The target is the beta subunit of an aromatic-ring-hydroxylating dioxygenase from Sphingomonadaceae.

Target sequence: MNDQMAQRVDRFNALYGFYIDEKLEKWSSLFSEQCEYRITSKQNELTGLPAGFLFFESRDAMDDRVASLLHSNIYPEMALRHINAPCIITEITDGVIHASSNFVVFETRSQSDVFPYAAGRYIDELIENRDSGFEIRKRVCVIDNDIVRTLMAMPL

Starting minibinder sequence: GVEEIMDALEEIVESYAAQGNSRLMLNQLNYMLNYARQARSEEGVARVERLVERLADAGHLDEESIEFFESQIEFSKARLAQ

Predicted complex (target, then binder):
Amino acid sequence: MNDQMAQRVDRFNALYGFYIDEKLEKWSSLFSEQCEYRITSKQNELTGLPAGFLFFESRDAMDDRVASLLHSNIYPEMALRHINAPCIITEITDGVIHASSNFVVFETRSQSDVFPYAAGRYIDELIENRDSGFEIRKRVCVIDNDIVRTLMAMPL
Amino acid sequence: GVEEIMDALEEIVESYAAQGNSRLMLNQLNYMLNYARQARSEEGVARVERLVERLADAGHLDEESIEFFESQIEFSKARLAQ
């Protein structure tokens, strides 16, 4: 029931992290064609302002961002590592699965120590599909503070 | 509309620059460029380019940041021309 659904969502979140960390060009394929993706902070959410760190309103916008990153050589010596906690299913209604899960992302530069990149939680709306199990209609990444080590160019 | 949102975003970027908050300034500048691109605003992208130039001239951007934003602006102009 919810336990089986949560296990399936957890496996999907693992695939998500694998794509971002290892196969960035496939990241957007996990989203609905029309979707919402945002990176914001707790403080921004409390104020209700439109500002944030990153947002996309479609898979096409995500593809544009990925293409720009691949051409710009941002952090060419950098690796990300996503670690996701088991999710909580908060609601399932009208074919939409509402879920939340904690994440920590670490960064490693080729001649440096491992550092935290971001920590926070995903707030999700997922749709089931036949092939991959799910697609993301909405993912809001809420980071715990708005002080980051550098420009947050990479997605969470 | 777009112009009003760009005005608000630019004010936020300049405020962080004046405070010496480089990390939030860079993130808001990136947000502003992404907004302009998704809104398909050629003038918006040109605004960000001029803002980057002003910030660089004022010493608010290091060389790595300048190279990044110049590359992102060039990409954005090319994308919007399609």
């Amino acid at each position: 029931m919810n336990d089986q659904m949560a296990q399936r969502v957890d496996r999907f979140n693992a695939l998500y992290g694998f794509y971002i960390d290892e196969k960035l060009e496939k990241w957007s394929s996990l989203f609905s064609e029309q979707c919402e993706y945002r990176i914001t902070s707790k403080q921004n959410e409390l104020t209700g302002l439109p500002a944030g760190f990153l947002f996309f309103e479609s898979r096409d916008a995500m593809d544009d961002r990925v293409a720009s990153l691949l051409h710009s050589n941002i952090y060419p010596e950098m690796a990300l590592r996503h670690i996701n906690a088991p999710c909580i299913i908060t609601e399932i209604t009208d074919g939409v699965i509402h879920a939340s899960s904690n994440f920590v992302v670490f960064e490693t530069r080729s001649q440096s120590d491992v550092f935290p990149y971001a920590a926070g939680r995903y707030i999700d709306e997922l749709i089931e599909n036949r092939d991959s199990g799910f697609e993301i209609r909405k993912r809001v990444c809420v980071i715990d503070n708005d002080i980051v080590r550098t420009l947050m160019a990479m997605p969470l | 509309g777009v112009e009003e949102i760009m005005d608000a975003l630019e004010e936020i970027v300049e405020s962080y620059a004046a405070q010496g908050n480089s990390r939030l300034m860079l993130n808001q500048l990136n947000y502003m460029l992404n907004y302009a691109r998704q809104a398909r605003s050629e003038e918006g992208v040109a605004r960000v380019e001029r803002l980057v130039e002003r910030l660089a001239d004022a010493g608010h951007l290091d060389e790595e940041s300048i190279e990044f934003f110049e590359s992102q602006i060039e990409f954005s102009k090319a994308r919007l021309a399609q």

Every structure and outcome here is a computed prediction, not a laboratory measurement.

If you tried R79→D in the binder, what outcome for binding would you anticipate?

Prediction: A large decline. Binder R79, on helix 4, forms a salt bridge with target D64, and the variant cannot be placed reliably on the target. Setting one negative charge against another probably turns attraction into repulsion. The starting design remains the template, the best design so far, from which each variant is made.

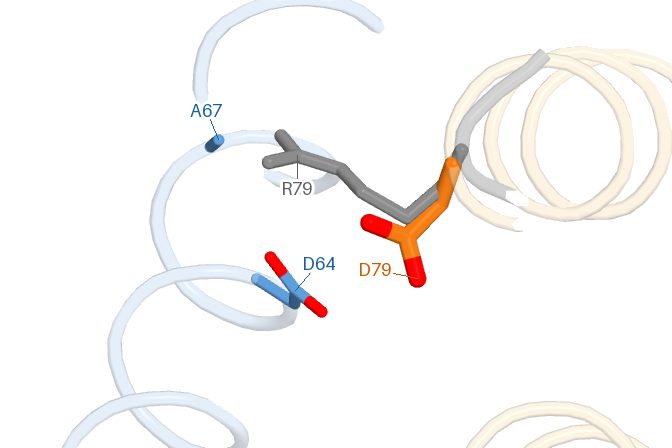
R79→D overlaid on the template's pose near target D64 and A67, with the old side chain gray, the new one orange and target residues blue. Throughout, dashed lines are the polar contacts of just the one model drawn; the text counts only contacts that most of the models share.

Explain what Q38→L with F75→A does to predicted binding.

Prediction: It greatly impairs binding. Binder Q38, on helix 2, hydrogen-bonds to the backbone of target F55 and E57, while F75, on helix 4, rests against target A67 and S68. Leucine's side chain cannot make those bonds, and alanine offers little surface. No dependable complex emerges, and the blame cannot be divided between the mutations.

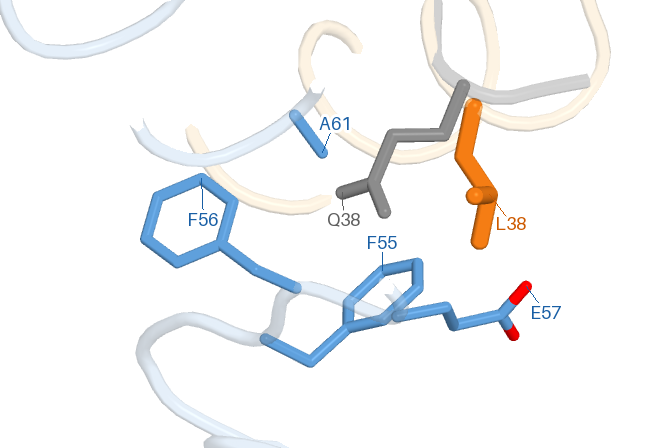
Q38→L overlaid on the template's pose near target F55, F56, E57 and A61.

Would F75→Q help or hurt the modelled interaction with the target?

Prediction: Hurt, badly. With a polar amide replacing the ring that covers target A67 and S68, the binder has no clear docking position. This suggests that the patch needs a broad nonpolar partner.

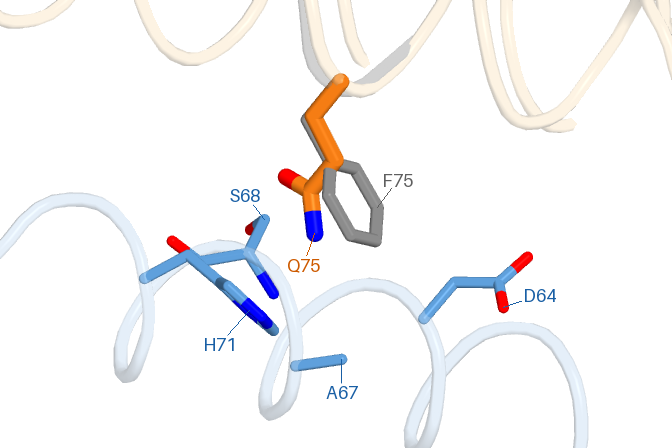
F75→Q overlaid on the template's pose near target A67, S68 and H71.

What's the likely effect of F75→I?

Prediction: Likely a large loss in binding. Isoleucine is hydrophobic, yet the binder's placement is again uncertain. Greasiness alone seems insufficient at target A67 and S68, where the reach and flat face of phenylalanine probably matter. The template keeps F75.

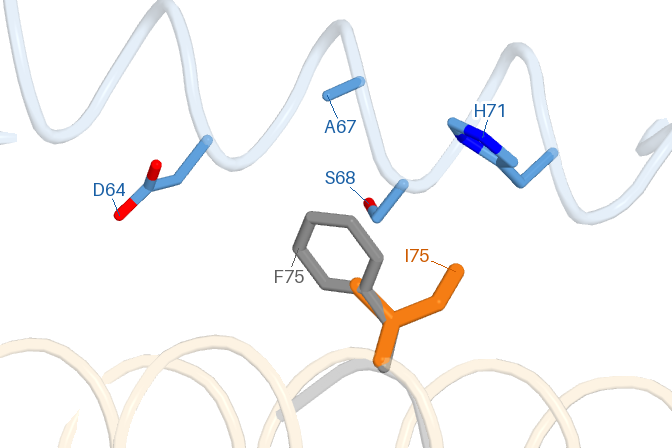
F75→I overlaid on the template's pose near target A67, S68 and H71.

If you tried N30→L, what outcome for binding would you anticipate?

Prediction: A decline. Binder N30, on helix 2, hydrogen-bonds to target R65 and touches target L151. Leucine lies against both and reaches target A153, but gives up the bond. Although binder Q72 now bonds to that arginine, position 30 appears to need a polar partner for the charge.

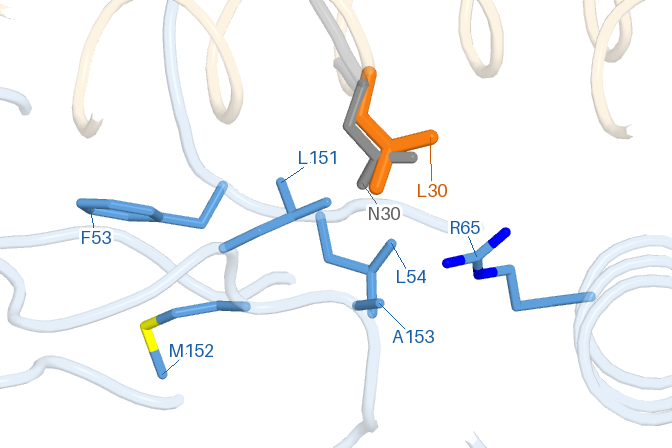
N30→L beside target R65, L151 and A153.

Explain what R23→V with Q72→I does to predicted binding.

Prediction: It enhances binding. On helix 2, R23 bonds to the backbone of target V148 and R149, whereas valine nestles against those loop residues and T150. On helix 4, I72 trades a hydrogen bond with target S68 for packing. Binder R37 also gains a salt bridge to target D64, and binder F68 reaches target L69. A closer fit may outweigh the lost bonds, though neither mutation can be credited alone. Both enter the template.

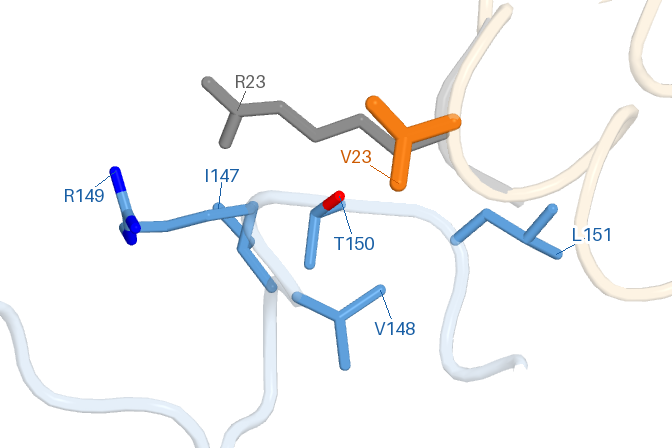
R23→V beside target V148, R149 and T150.

Would N27→Q with S71→R help or hurt the modelled interaction?

Prediction: Hurt. Binder N27, on helix 2, touches target F53 and L151 and bonds to the backbone of target T150 and M152. Glutamine keeps all this and adds packing. On helix 4, position 71 goes from grazing the target to leaning on its I74, while binder E67 loses target I74 and binder F68 loses target L69. The longer side chains may displace their neighbours, but either could be responsible, and neither is kept.

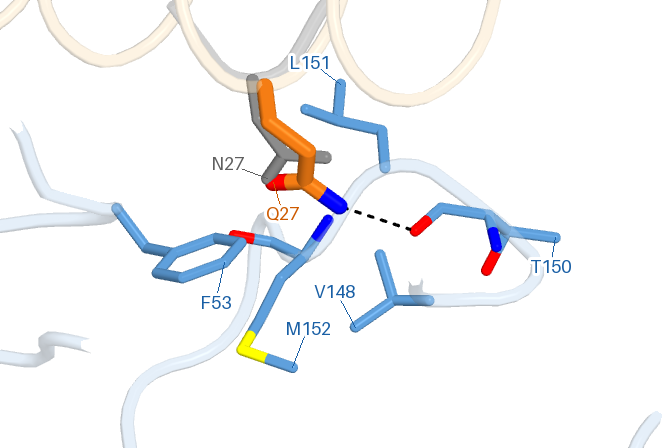
N27→Q beside target F53, T150, L151 and M152.

What's the likely effect of E64→D in the binder?

Prediction: Likely no real change. Either acid at this helix 4 position only brushes target I74, so shortening the side chain presumably costs little. A bond from binder Q28 to the backbone of target G52 also disappears, without an evident penalty. The template keeps E64.

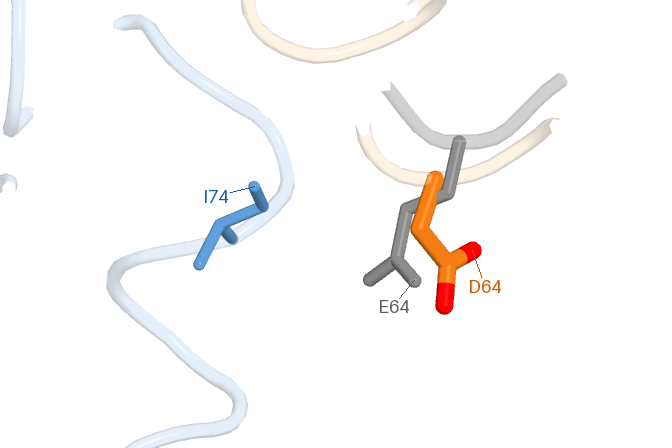
Binder E64→D beside target I74.

If you tried Y31→T, what would you expect for binding?

Prediction: A decline. Binder Y31, on helix 2, spreads across the target loop from A51 to F55. Threonine instead bonds to the backbone of target G52 and F53, and binder N34, Y35 and Q38 each lose a contact with target F55. Polar contacts gained here and elsewhere apparently cannot replace the ring's coverage.

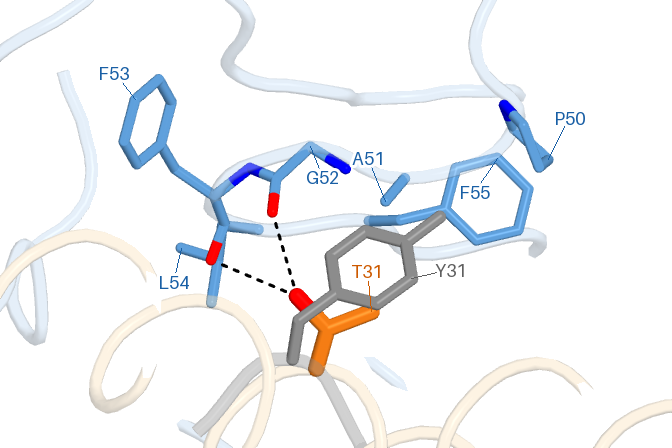
Y31→T beside the target loop from P50 to F55.

Explain what N30→D does to predicted binding.

Prediction: It enhances binding. The hydrogen bond to target R65 becomes a salt bridge, and contact with target L151 survives. Aspartate is about the size of asparagine, so it probably adds charge attraction without crowding the site, which also fits the poorer result with leucine. D30 joins the template.

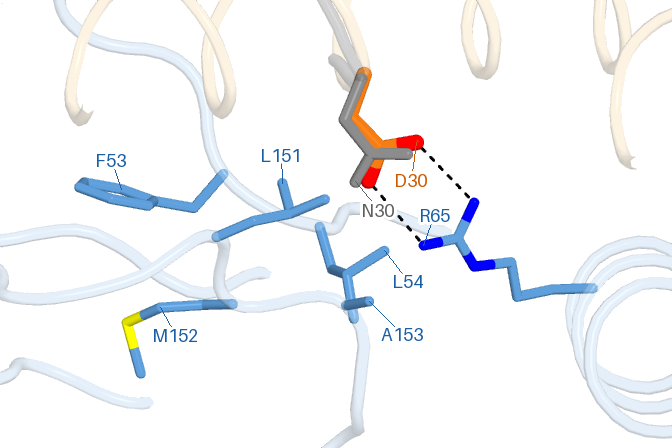
N30→D beside target R65 and L151.

Would R37→Y help or hurt the modelled interaction?

Prediction: Help. Binder R37, on helix 2, has a salt bridge to target D64 and hydrogen bonds to that residue's backbone and to target S68, but it sits near the positive charge of target R65. Tyrosine lies against target D64 and hydrogen-bonds to it. Relief from repulsion, together with this packing, plausibly outweighs the lost salt bridge. Y37 is carried forward.

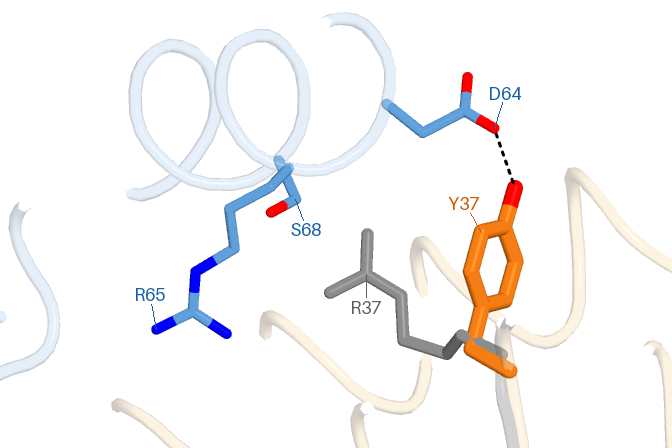
R37→Y beside target D64, R65 and S68.

What's the likely effect of Q28→V?

Prediction: Likely a loss in binding. Binder Q28, on helix 2, touches target A51 and bonds to the backbone of target G52. Valine preserves only the A51 contact. The missing bond may contribute, although it also vanishes with E64→D at no clear cost, so valine's poorer fit in a helix could matter too.

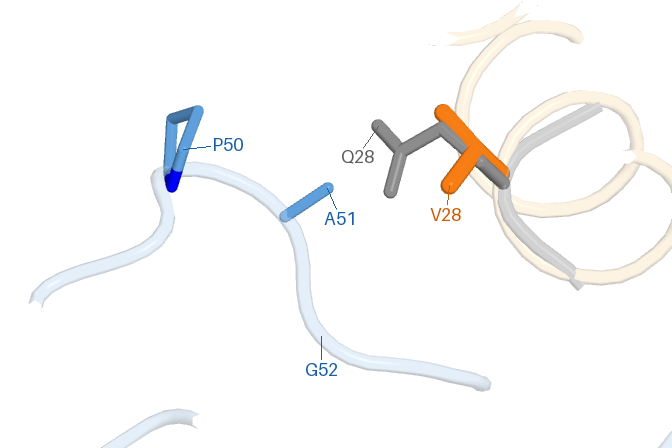
Q28→V beside target P50, A51 and G52.

If you tried L26→F, what outcome for binding would you anticipate?

Prediction: A decline. Both side chains meet target L151 from helix 2, but with phenylalanine present, binder D30 and F69 lose touch with that residue. The larger ring seems to crowd out neighbours that share the same target leucine.

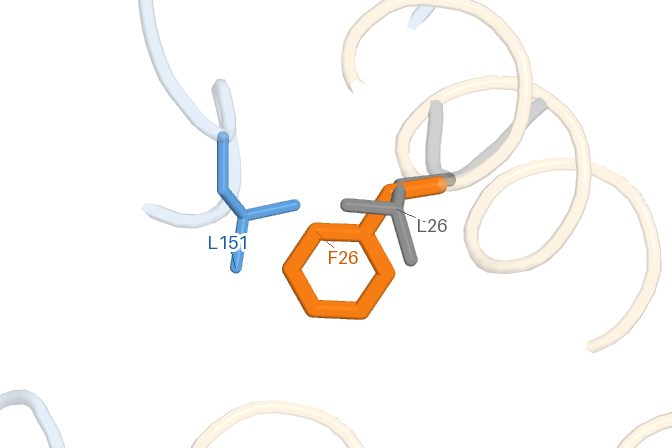
L26→F beside target L151.

Explain what L24→T does to predicted binding.

Prediction: It leaves binding essentially unchanged. Binder L24, on helix 2, touches target F53, while threonine makes no lasting contact. The leucine may be dispensable because binder N27 and Y31 also cover that ring. With no gain, the template retains L24.

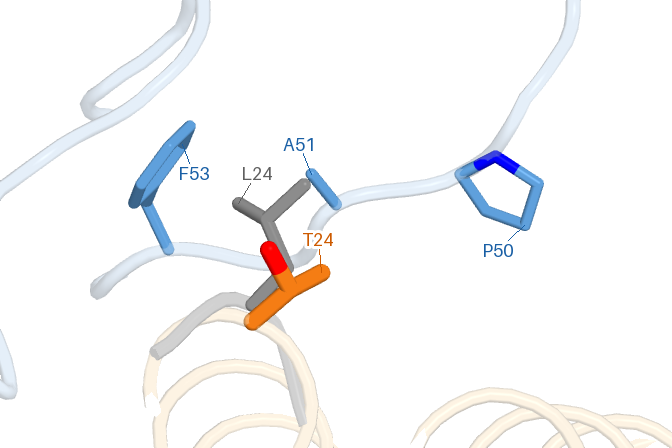
L24→T beside target P50, A51 and F53.

Would V23→I with Q28→T help or hurt the modelled interaction?

Prediction: Hurt. Isoleucine meets target V148, R149 and T150 just as valine does. Threonine, however, loses the bond to target G52 and scarcely reaches target A51. The resemblance to Q28→V, another short, branched replacement, points toward position 28, though V23→I is not tested alone.

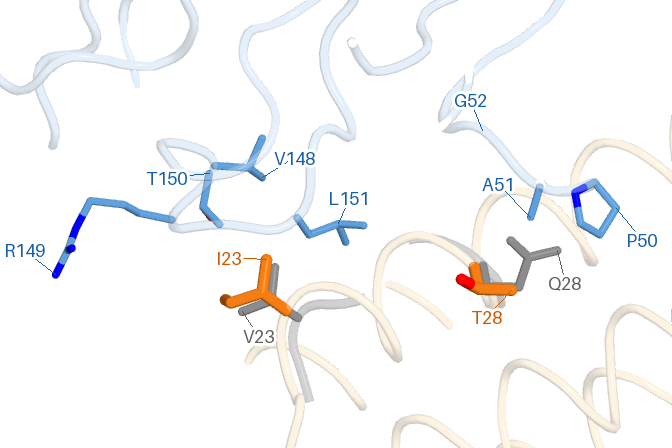
V23→I and Q28→T beside target A51, G52, V148, R149 and T150.

What's the likely effect of Y31→F with E64→W?

Prediction: Likely no real change. Binder F31 keeps the ring contacts with target G52, F53 and F55 and adds A51, suggesting that the hydroxyl is optional. Binder E64 has no stable contact in this template, whereas tryptophan engages target N73, I74 and E77. Binder F69 meanwhile loses target L151. Opposing effects could be cancelling, and neither mutation is adopted.

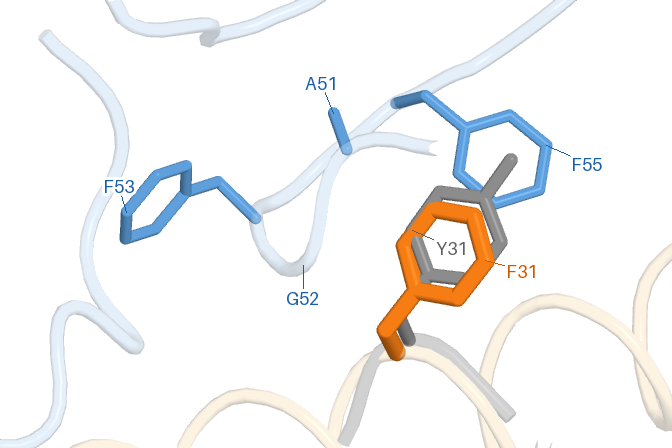
Y31→F beside target A51, G52, F53 and F55.

If you tried D30→P with Q38→I, what would you expect for binding?

Prediction: A large decline. The variant has no trustworthy bound arrangement. Proline removes the charge facing target R65 and may distort helix 2, while isoleucine cannot reproduce glutamine's bonds to the backbone of target F55 and E57. Either mutation, or both, could account for the result.

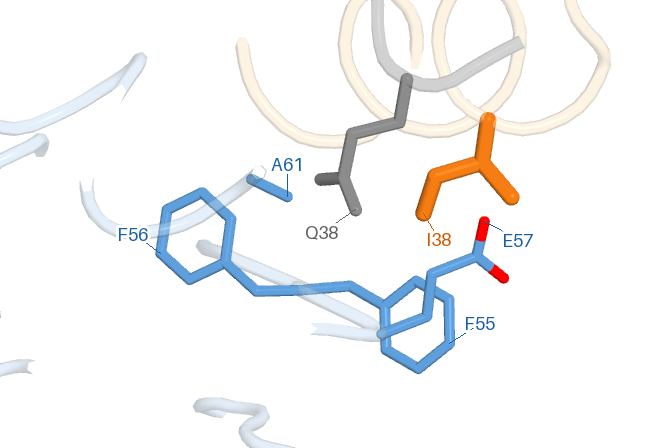
Q38→I beside target F55, F56, E57 and A61.

Explain what N27→F does to predicted binding.

Prediction: It greatly impairs binding. Phenylalanine touches target F53, V148, L151 and M152, but the hydrogen bonds to the backbone of target T150 and M152 are gone. Binder V23 also loses target R149 and T150. The ring probably leaves backbone groups without partners and disturbs the fit. Since the variant containing Q27 keeps the bonds yet still declines, size may matter as well.

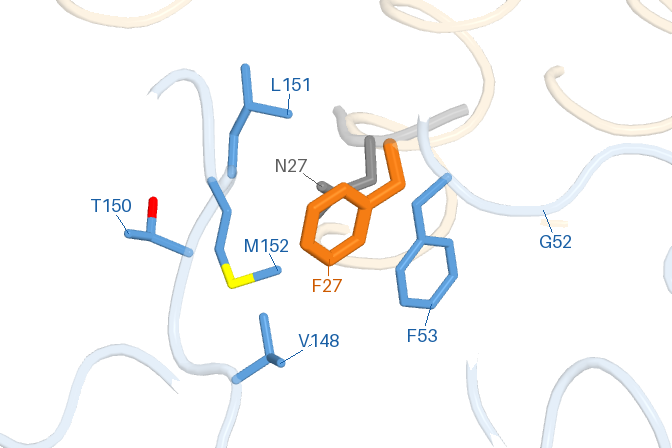
N27→F beside target F53, V148, T150, L151 and M152.

The best design overall carries R23→V, N30→D, R37→Y and Q72→I. It is predicted to bind far better than the starting design, with a confidently modelled interface.

Final sequence: GVEEIMDALEEIVESYAAQGNSVLMLNQLDYMLNYAYQARSEEGVARVERLVERLADAGHLDEESIEFFESIIEFSKARLAQ

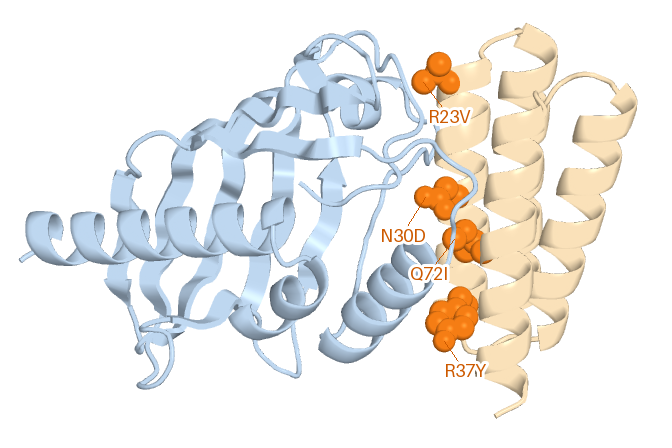
The final complex, with the target pale blue, the binder pale orange and side chains that differ from the start as orange spheres.

The predictions favor a binder whose helix 2 combines packing with hydrogen bonds to the target's loop backbones. That means a compact amide at 27 for target T150 and M152, glutamine at 28 for target G52, and probably glutamine at 38 for target F55 and E57, although 38 is only changed in pairs. An aromatic ring at 31 covers the loop around target F53, and leucine at 26 leaves room for others around target L151.

Along the target's helix, they favor aspartate at binder position 30 facing R65, tyrosine at 37 and arginine at 79 facing D64, and phenylalanine at 75 over A67 and S68. Binder V23 and I72 are supported as a nonpolar pair, while positions 24 and 64 appear tolerant.

The predictions argue against placing like charges near target D64 or R65, removing the rings at 31 or 75, adding bulk at 26 or 27, and replacing the backbone-binding amides with nonpolar side chains. Proline within helix 2 is also suspect. Extra contacts alone do not ensure better predicted binding, especially when they come at a neighbour's expense.